# Nanobody variants against a DUF1871 protein from Bacillales

The target, a DUF1871 domain-containing protein: MEVQVMHMMMYQALDQWDPFRCGEGNYDTEIADAIHAVHDLDSPDKLARKIQGIYEFSFESIIPLEQCKKMAETLLVIKNSGSCTI

The starting nanobody (VHH): EVQLLESGGGEVQPGGSLRLSCAASGFTSGNPPSSWYRQAPGKQREWVSIIINDGSIHYAESVKGRFTISRDNAKNTLYLQMSSLRAEDTAVYYCARIGIDPSSPPGTPLGFYWGQGTLVTVKP

Predicted starting complex, target first:
Amino acid sequence: MEVQVMHMMMYQALDQWDPFRCGEGNYDTEIADAIHAVHDLDSPDKLARKIQGIYEFSFESIIPLEQCKKMAETLLVIKNSGSCTI
Amino acid sequence: EVQLLESGGGEVQPGGSLRLSCAASGFTSGNPPSSWYRQAPGKQREWVSIIINDGSIHYAESVKGRFTISRDNAKNTLYLQMSSLRAEDTAVYYCARIGIDPSSPPGTPLGFYWGQGTLVTVKP
Repeated sequence: MEVQVMHMMMYQALDQWDPFRCGEGNYDTEIADAIHAVHDLDSPDKLARKIQGIYEFSFESIIPLEQCKKMAETLLVIKNSGSCTI
Repeated sequence: EVQLLESGGGEVQPGGSLRLSCAASGFTSGNPPSSWYRQAPGKQREWVSIIINDGSIHYAESVKGRFTISRDNAKNTLYLQMSSLRAEDTAVYYCARIGIDPSSPPGTPLGFYWGQGTLVTVKP
């Protein structure tokens, strides 16, 4: 999977998540940071905590870790499906 | 219960054609990103094609010009028209969807769902 397509899938999953009910299109900075973190982290638990921190910094509110872990798992599936591991 | 069910696989000679179908049920309404993957024997699963929310369509380089993805939203069905098939296209083909089980609590992120796969064999 091309990196551009991978990032489009990740963007759509994160934007539709809308954890604070602000509406789609209100998370672009956090989404960019989350996508960057997906490339740096392979652990669902570490990625979930990173996602939680990214959104907490911007919104001063904590998303439950269980939701962040489910999001991290979805993002890691997208990343691993797009791997150029040859 | 959410479900993806592939069909249309079979044996075909090189240069032949097949059409795969993926029926989706139990998901919330909408046009979520929907995709095809394949896994050849002894290899990692690889991405083949995707159609995303806005109708944008993308293909892996290895299948461009030979495969066509489409969907019928009224039937909640994803298709892959394969033509000019080659031996290296032999694989189990999976459809996949990012989506929400409607029984999920509010705030639940989209999950990634797979079908069970349909086998395509291109005989030499």

The site is mostly helical. Target V5, M8, M9 and Q12 face the nanobody's CDR2, with CDR1 also reaching target Q12. CDR3 covers target K70, M71, T74, V77 and I78, along with target loop residues W17 and R21. The framework meets both ends of the target chain.

Numbering is sequential along each chain, with no antibody scheme, and residues not marked as the target's belong to the nanobody. All structures and binding effects here are computed predictions, not laboratory measurements. Each trial alters the working design, the best so far, and is compared with it.

## H58V

H58 in CDR2 rests against target V5. Does H58V weaken binding?

No, predicted binding looks unaffected, so H58 stays. Valine touches target V5 and M8, and I98 and F112 pick up contacts elsewhere, without evident benefit.

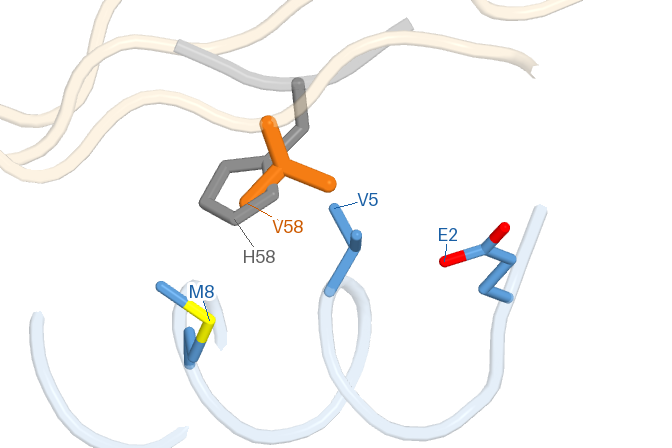
H58V beside target E2, V5 and M8, with the old side chain gray, the new one orange and target residues blue. In every panel, a dashed line is a polar contact in that particular model; the text counts only contacts that most of the models share.

## T108R

T108 in CDR3 only grazes target W17 and K70. Is T108R an upgrade over the working design?

No, it is a large predicted downgrade. The nanobody can no longer be placed reliably on the target. A long, positive arginine may be crowded here or repelled by target K70.

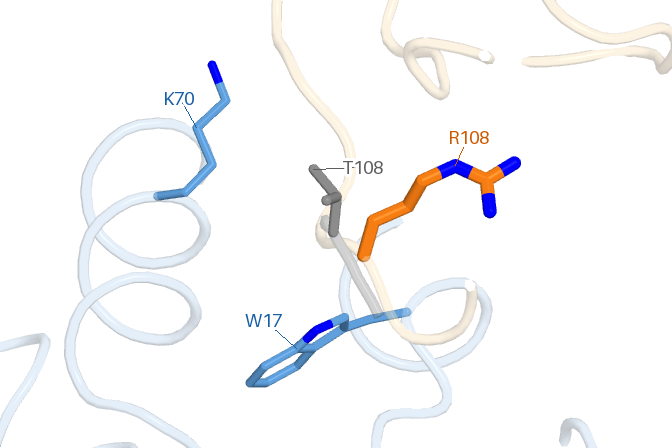
T108R with target W17 and K70.

## N53H + P109Y + L110S

N53 in CDR2 hydrogen-bonds to target Q12. In CDR3, P109 nestles among target W17, Q67, K70 and M71, while L110 touches target Q16 and makes a backbone hydrogen bond to target T74. With all three changes, is binding predicted to drop?

Yes, it is predicted to drop steeply, and no dependable complex emerges. Tyrosine may be too big for proline's niche, though any of the three could be responsible.

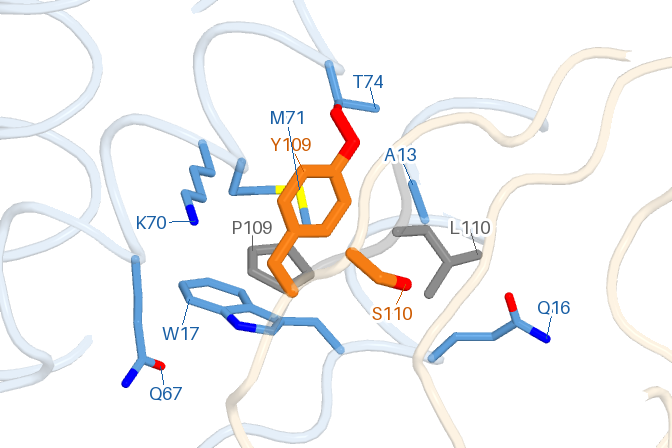
P109Y + L110S with target A13, Q16, W17, Q67, K70, M71 and T74.

## I50R + G107F + L110I

I50 in CDR2 lies against target M9. The backbones of G107 and L110 in CDR3 bond to target W17 and T74, respectively. Would this variant be a stronger or weaker candidate?

Much weaker, the prediction suggests, and its position on the target is uncertain. Burying a charge beside methionine and replacing glycine with a bulky ring are both plausible costs.

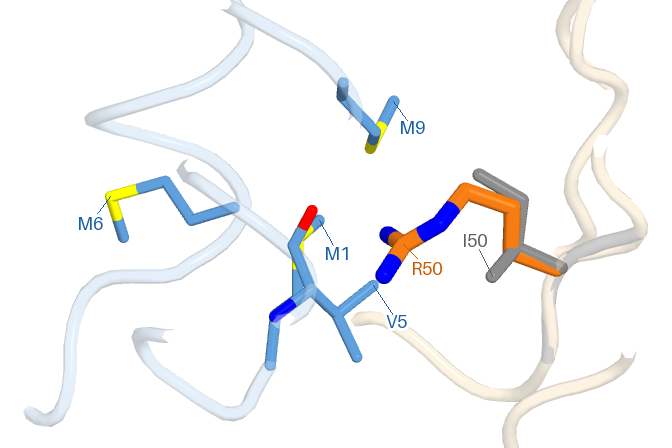
I50R, laid onto the working design's pose, with target M1, V5, M6 and M9.

## I50K + I98L + L110T

I50 and CDR3's I98 both touch target M9, I98 also reaches target I78, and L110 meets target Q16 and T74. Are these changes a gain, a loss or a wash?

A heavy predicted loss, with no trustworthy structure to inspect. Lysine may suit the nonpolar patch poorly, but its effect cannot be separated from the other two.

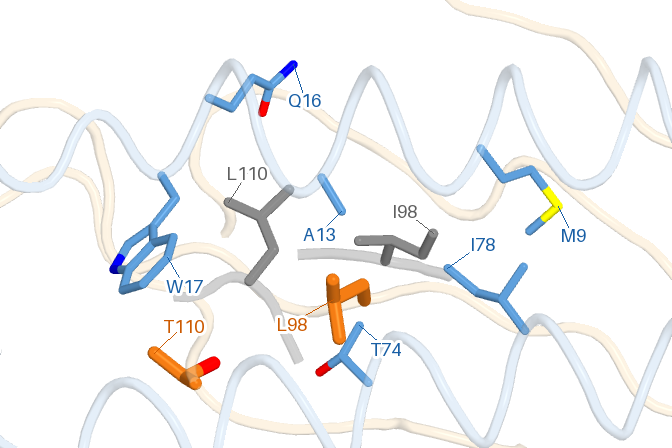
I98L + L110T, laid onto the working design's pose, with target M9, A13, Q16, W17, T74 and I78.

## P106I + G107L + G111F

In CDR3, P106 leans on target R21, G107 bonds to target W17, and G111 skims target T74. True or false: these changes alter binding very little?

False; predicted binding deteriorates sharply, and no clear binding arrangement remains. Losing a proline and two glycines together may disrupt the loop's shape.

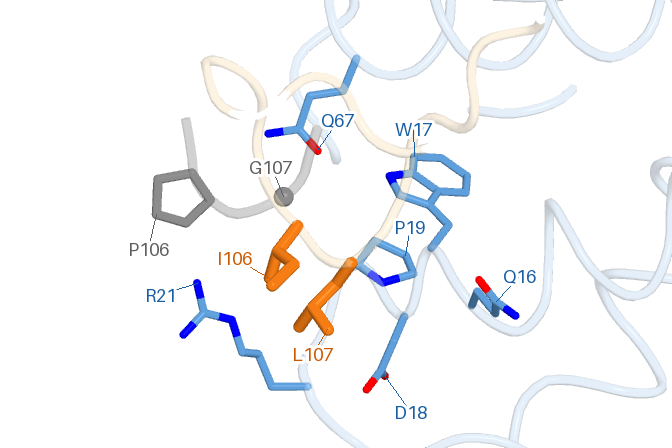
P106I + G107L, laid onto the working design's pose, near target W17, D18, P19 and R21.

## H58Y

H58 contacts target V5. Does the larger ring of H58Y weaken binding?

No, modelled binding is about the same, and H58 is retained. Tyrosine reaches target V5 and M8, while N53 loses its packing against target Q12. Since valine also fares similarly, this position seems tolerant.

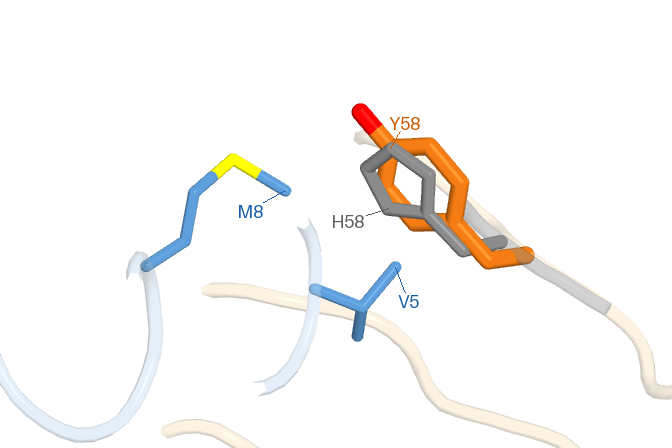
H58Y with target V5 and M8.

## I50T

I50 sits against target M9. Is I50T an upgrade for binding?

Yes, a large predicted upgrade, and it enters the working design. Threonine touches target V5 as well as M9. It keeps isoleucine's branched shape in a smaller, more polar form, which may let CDR2 settle more comfortably against the helix.

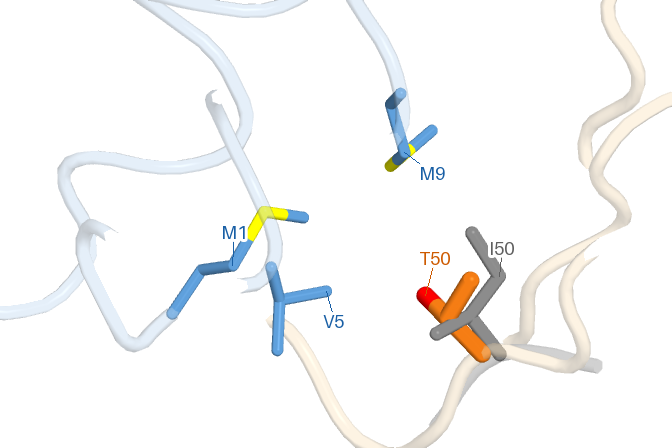
I50T with target M1, V5 and M9.

## I52L

I52 in CDR2 now touches target M8 and Q12. Suppose I52L is introduced: is binding predicted to drop?

No, it is predicted to stay level, and I52 remains. Leucine keeps target M8 but loses target Q12, suggesting some latitude in the shape of this hydrophobic side chain.

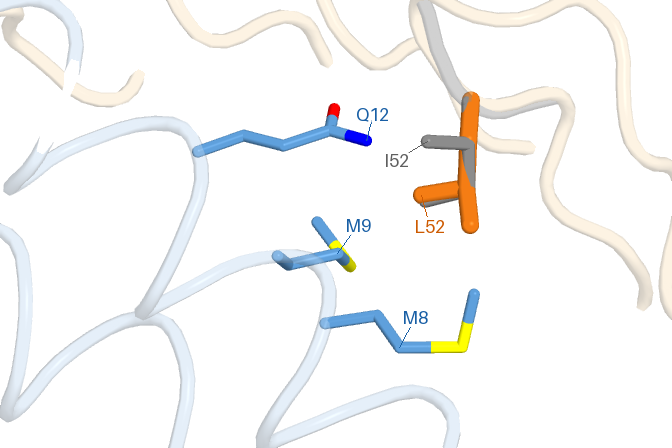
I52L with target M8, M9 and Q12.

## I52L + I57T + T108S

I52 meets target M8 and Q12, I57 in CDR2 has no lasting target contact, and T108 now rests on target K70. Would this variant be a stronger or weaker candidate?

Neither; it is predicted to be equivalent and is not adopted. L52 holds both contacts, T57 stays clear, and S108 only brushes target W17. N53 adds a backbone hydrogen bond to target Q12, with no net benefit apparent.

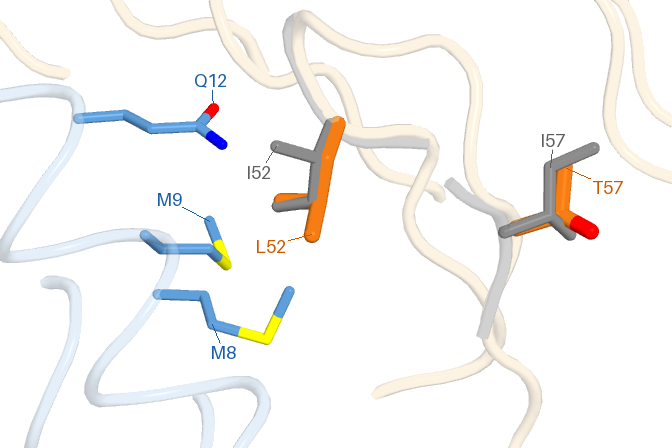
I52L + I57T with target M8, M9 and Q12.

## P109F

P109 fits among target W17, Q67, K70 and M71. A quick check on P109F: gain, loss or wash?

A large predicted loss. Of those partners, phenylalanine keeps only target K70. Farther away, P33 and I98 lose target M9, and T50 loses target V5. The bigger ring probably cannot occupy proline's niche and shifts the wider interface.

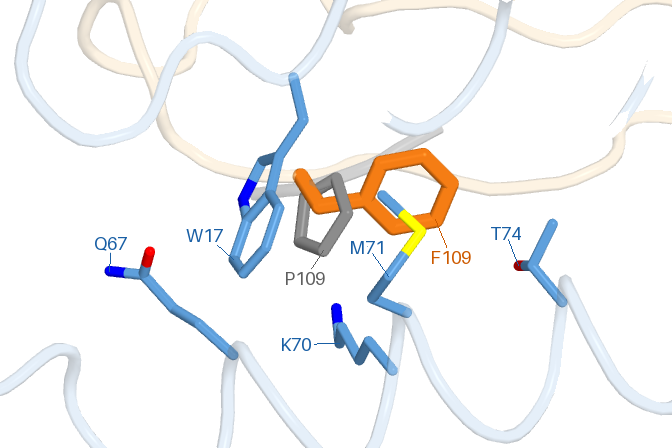
P109F with target W17, Q67, K70, M71 and T74.

## T50Q + N53Q + F112R

T50 touches target V5 and M9, N53 bonds to target Q12, and F112 in CDR3 covers target V77 and I78. True or false: this combination makes little difference to binding?

False; computed binding deteriorates greatly, leaving no reliable placement. The longer glutamines may crowd CDR2, and arginine is an unlikely match for a hydrophobic patch, but no single change can be blamed.

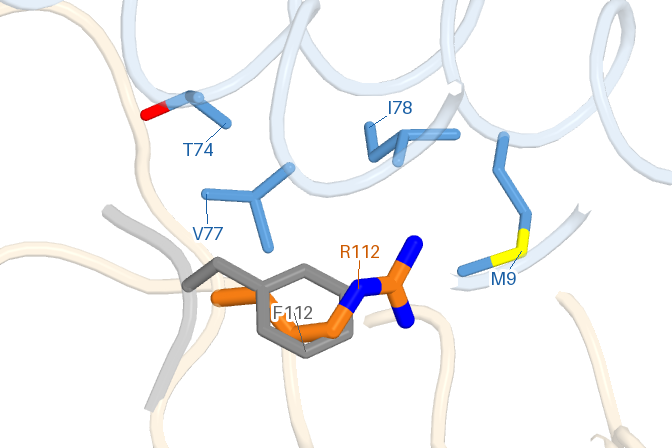
F112R, laid onto the working design's pose, with target M9, T74, V77 and I78.

## L110E

L110 lies against target Q16 and bonds through its backbone to target T74. Does L110E weaken binding?

No, predicted binding looks unchanged, and the working design keeps leucine. Glutamate preserves both interactions. The charge is probably tolerated because the neighbouring glutamine is polar and the hydrogen bond uses the main chain.

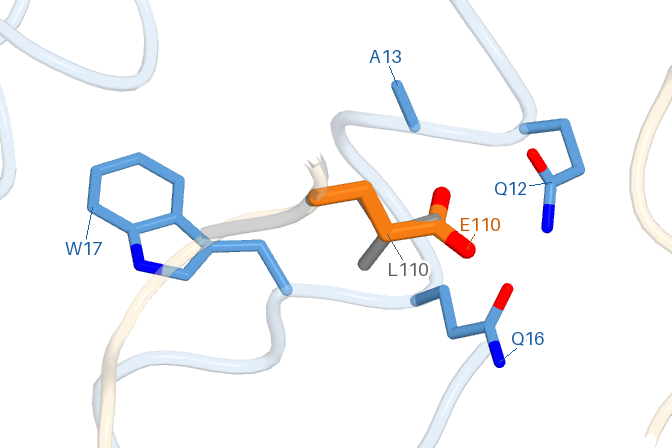
L110E with target Q12, A13, Q16 and W17.

## I52L + I57T + P102A

I52 contacts target M8 and Q12, while neither I57 nor CDR3's P102 steadily touches the target. Is this set an upgrade?

Yes, it is a predicted upgrade, and all three changes carry forward. L52 keeps both partners, T57 and A102 make no steady contact, and N53 gains a backbone hydrogen bond to target Q12. That bond also appears with I52L + I57T + T108S, so the contacts do not explain the gain. P102A may relax CDR3, but it is not tested alone.

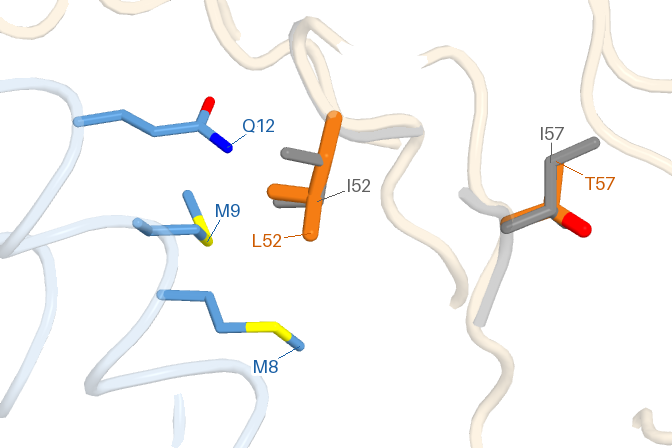
I52L + I57T beside target M8, M9 and Q12.

## G107T

G107 makes a backbone hydrogen bond to target W17. If G107T is introduced, is binding predicted to drop?

Yes, it is expected to drop. Threonine keeps the bond and adds packing against target W17, but I98 trades target M9 for target A13, and framework Y37 loses target M1. The loop may need a backbone shape that glycine adopts more easily.

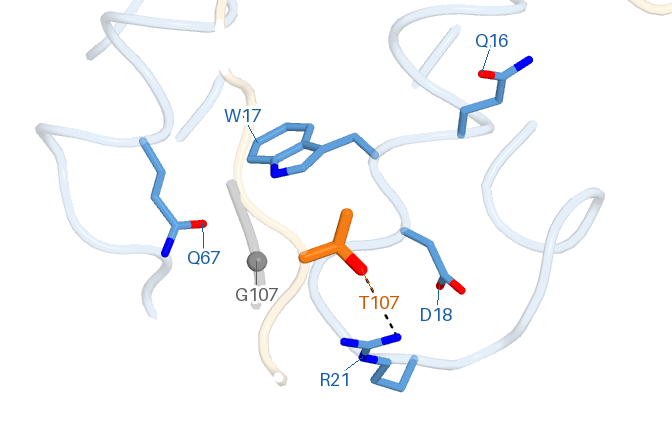
G107T with target Q16, W17, D18, R21 and Q67.

## T50G

T50 rests on target V5 and M9. Would T50G make a stronger or weaker candidate?

Weaker, by prediction. Glycine holds neither contact, and framework Y37 and W114 lose target M1 and S81, respectively. Position 50 seems to need a side chain that is small but still reaches the helix.

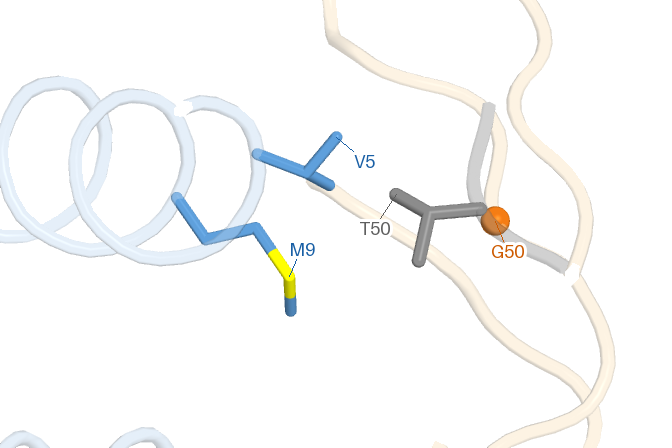
T50G with target V5 and M9.

## G107A

G107A adds just a methyl group where the backbone bonds to target W17. Gain, loss or wash?

A large computed loss. Alanine keeps the bond and touches target W17, but L110 loses both target Q16 and its bond to target T74, and I98's contacts shift. Even a small side chain appears to rearrange the loop.

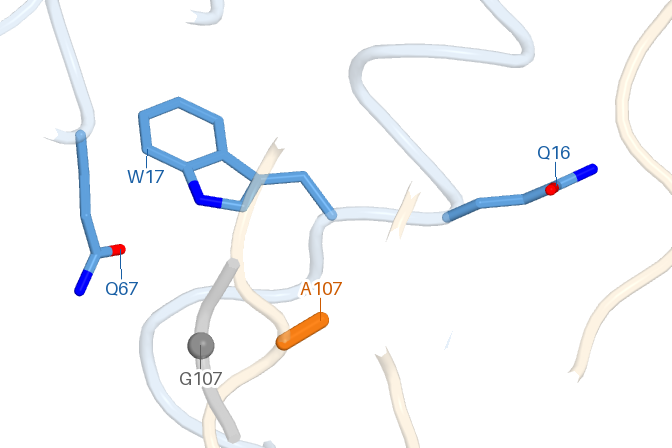
G107A with target Q16, W17 and Q67.

## G107N

G107 engages target W17 through its backbone alone. True or false: G107N changes binding very little?

False; modelled binding deteriorates, so glycine stays. Asparagine lies against target W17 and hydrogen-bonds to its backbone and to target R21. Threonine, alanine and asparagine all add contact here yet fare worse, which points to backbone geometry as the likely constraint.

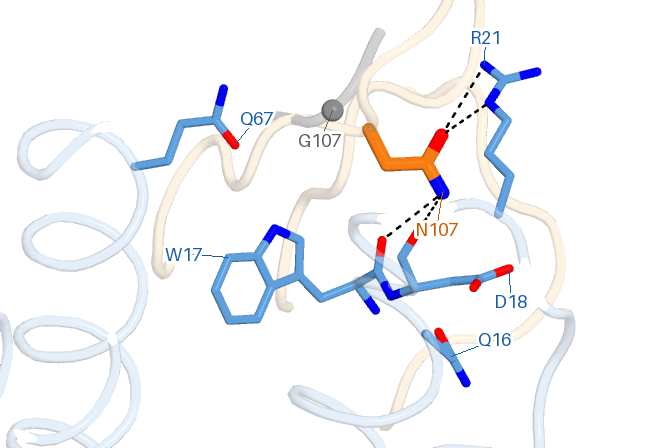
G107N with target Q16, W17, D18, R21 and Q67.

## L52I + T108S + L110P

L52 touches target M8 and Q12, and T108 grazes target W17. L110 lies against target Q16 and W17 and bonds to target T74. Do these changes weaken binding?

No, they strengthen predicted binding and are kept. I52 and S108 match their predecessors' contacts, while P110 retains leucine's and adds target A13 and M71. I98 gains target A13 and a backbone hydrogen bond to target Q16, which I100 now touches too. Y37, T50 and W114 lose target M1, V5 and S81, respectively. Proline may stiffen the loop in a snug fit, though the gain belongs to the changes as a set.

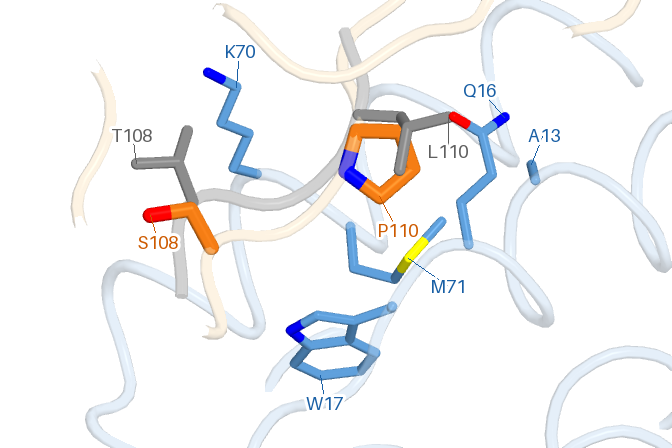
T108S + L110P with target A13, Q16, W17, K70 and M71.

## The final design

The best design overall: EVQLLESGGGEVQPGGSLRLSCAASGFTSGNPPSSWYRQAPGKQREWVSTIINDGSTHYAESVKGRFTISRDNAKNTLYLQMSSLRAEDTAVYYCARIGIDASSPPGSPPGFYWGQGTLVTVKP

It differs from the start by I50T + I57T + P102A + T108S + L110P. Its predicted binding is far better, and its interface is modelled with confidence.

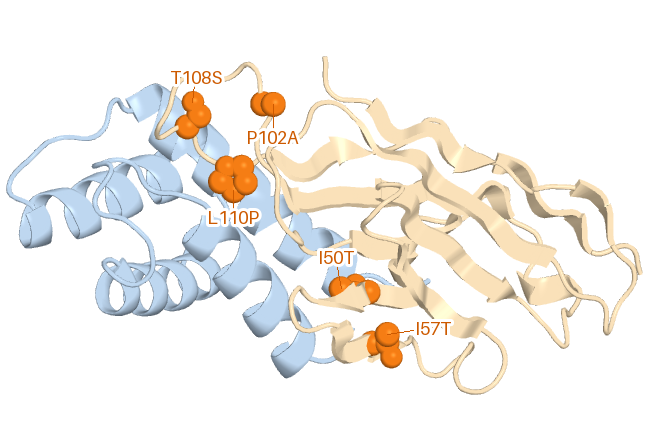
The final complex, with the target pale blue, the nanobody pale orange and side chains that differ from the start as orange spheres.

## What this target wants from a binder

Along target V5, M8, M9 and Q12, the predictions favor a close fit by CDR2. Threonine at 50 outperforms both isoleucine and glycine. Isoleucine or leucine serves at 52, N53 supplies hydrogen bonds to target Q12, and position 58 accepts histidine, valine or tyrosine.

Around target W17 and M71, they favor a CDR3 with glycine at 107, a small residue at 108 and proline at 109. Position 110 bonds to target T74 through its backbone as leucine, glutamate or proline, with proline in the best design. Hydrophobic I98 and F112 together cover target M9, A13, V77 and I78, while framework Y37, Q44 and W47 meet the target's ends.

The predictions argue against a side chain at 107, arginine at 108 and an aromatic ring at 109. Long or charged residues at 50 and arginine at 112 also look risky, although they appear only alongside other changes. Added contacts alone are a poor guide: the predictions seem to favor those that preserve the shape of CDR3.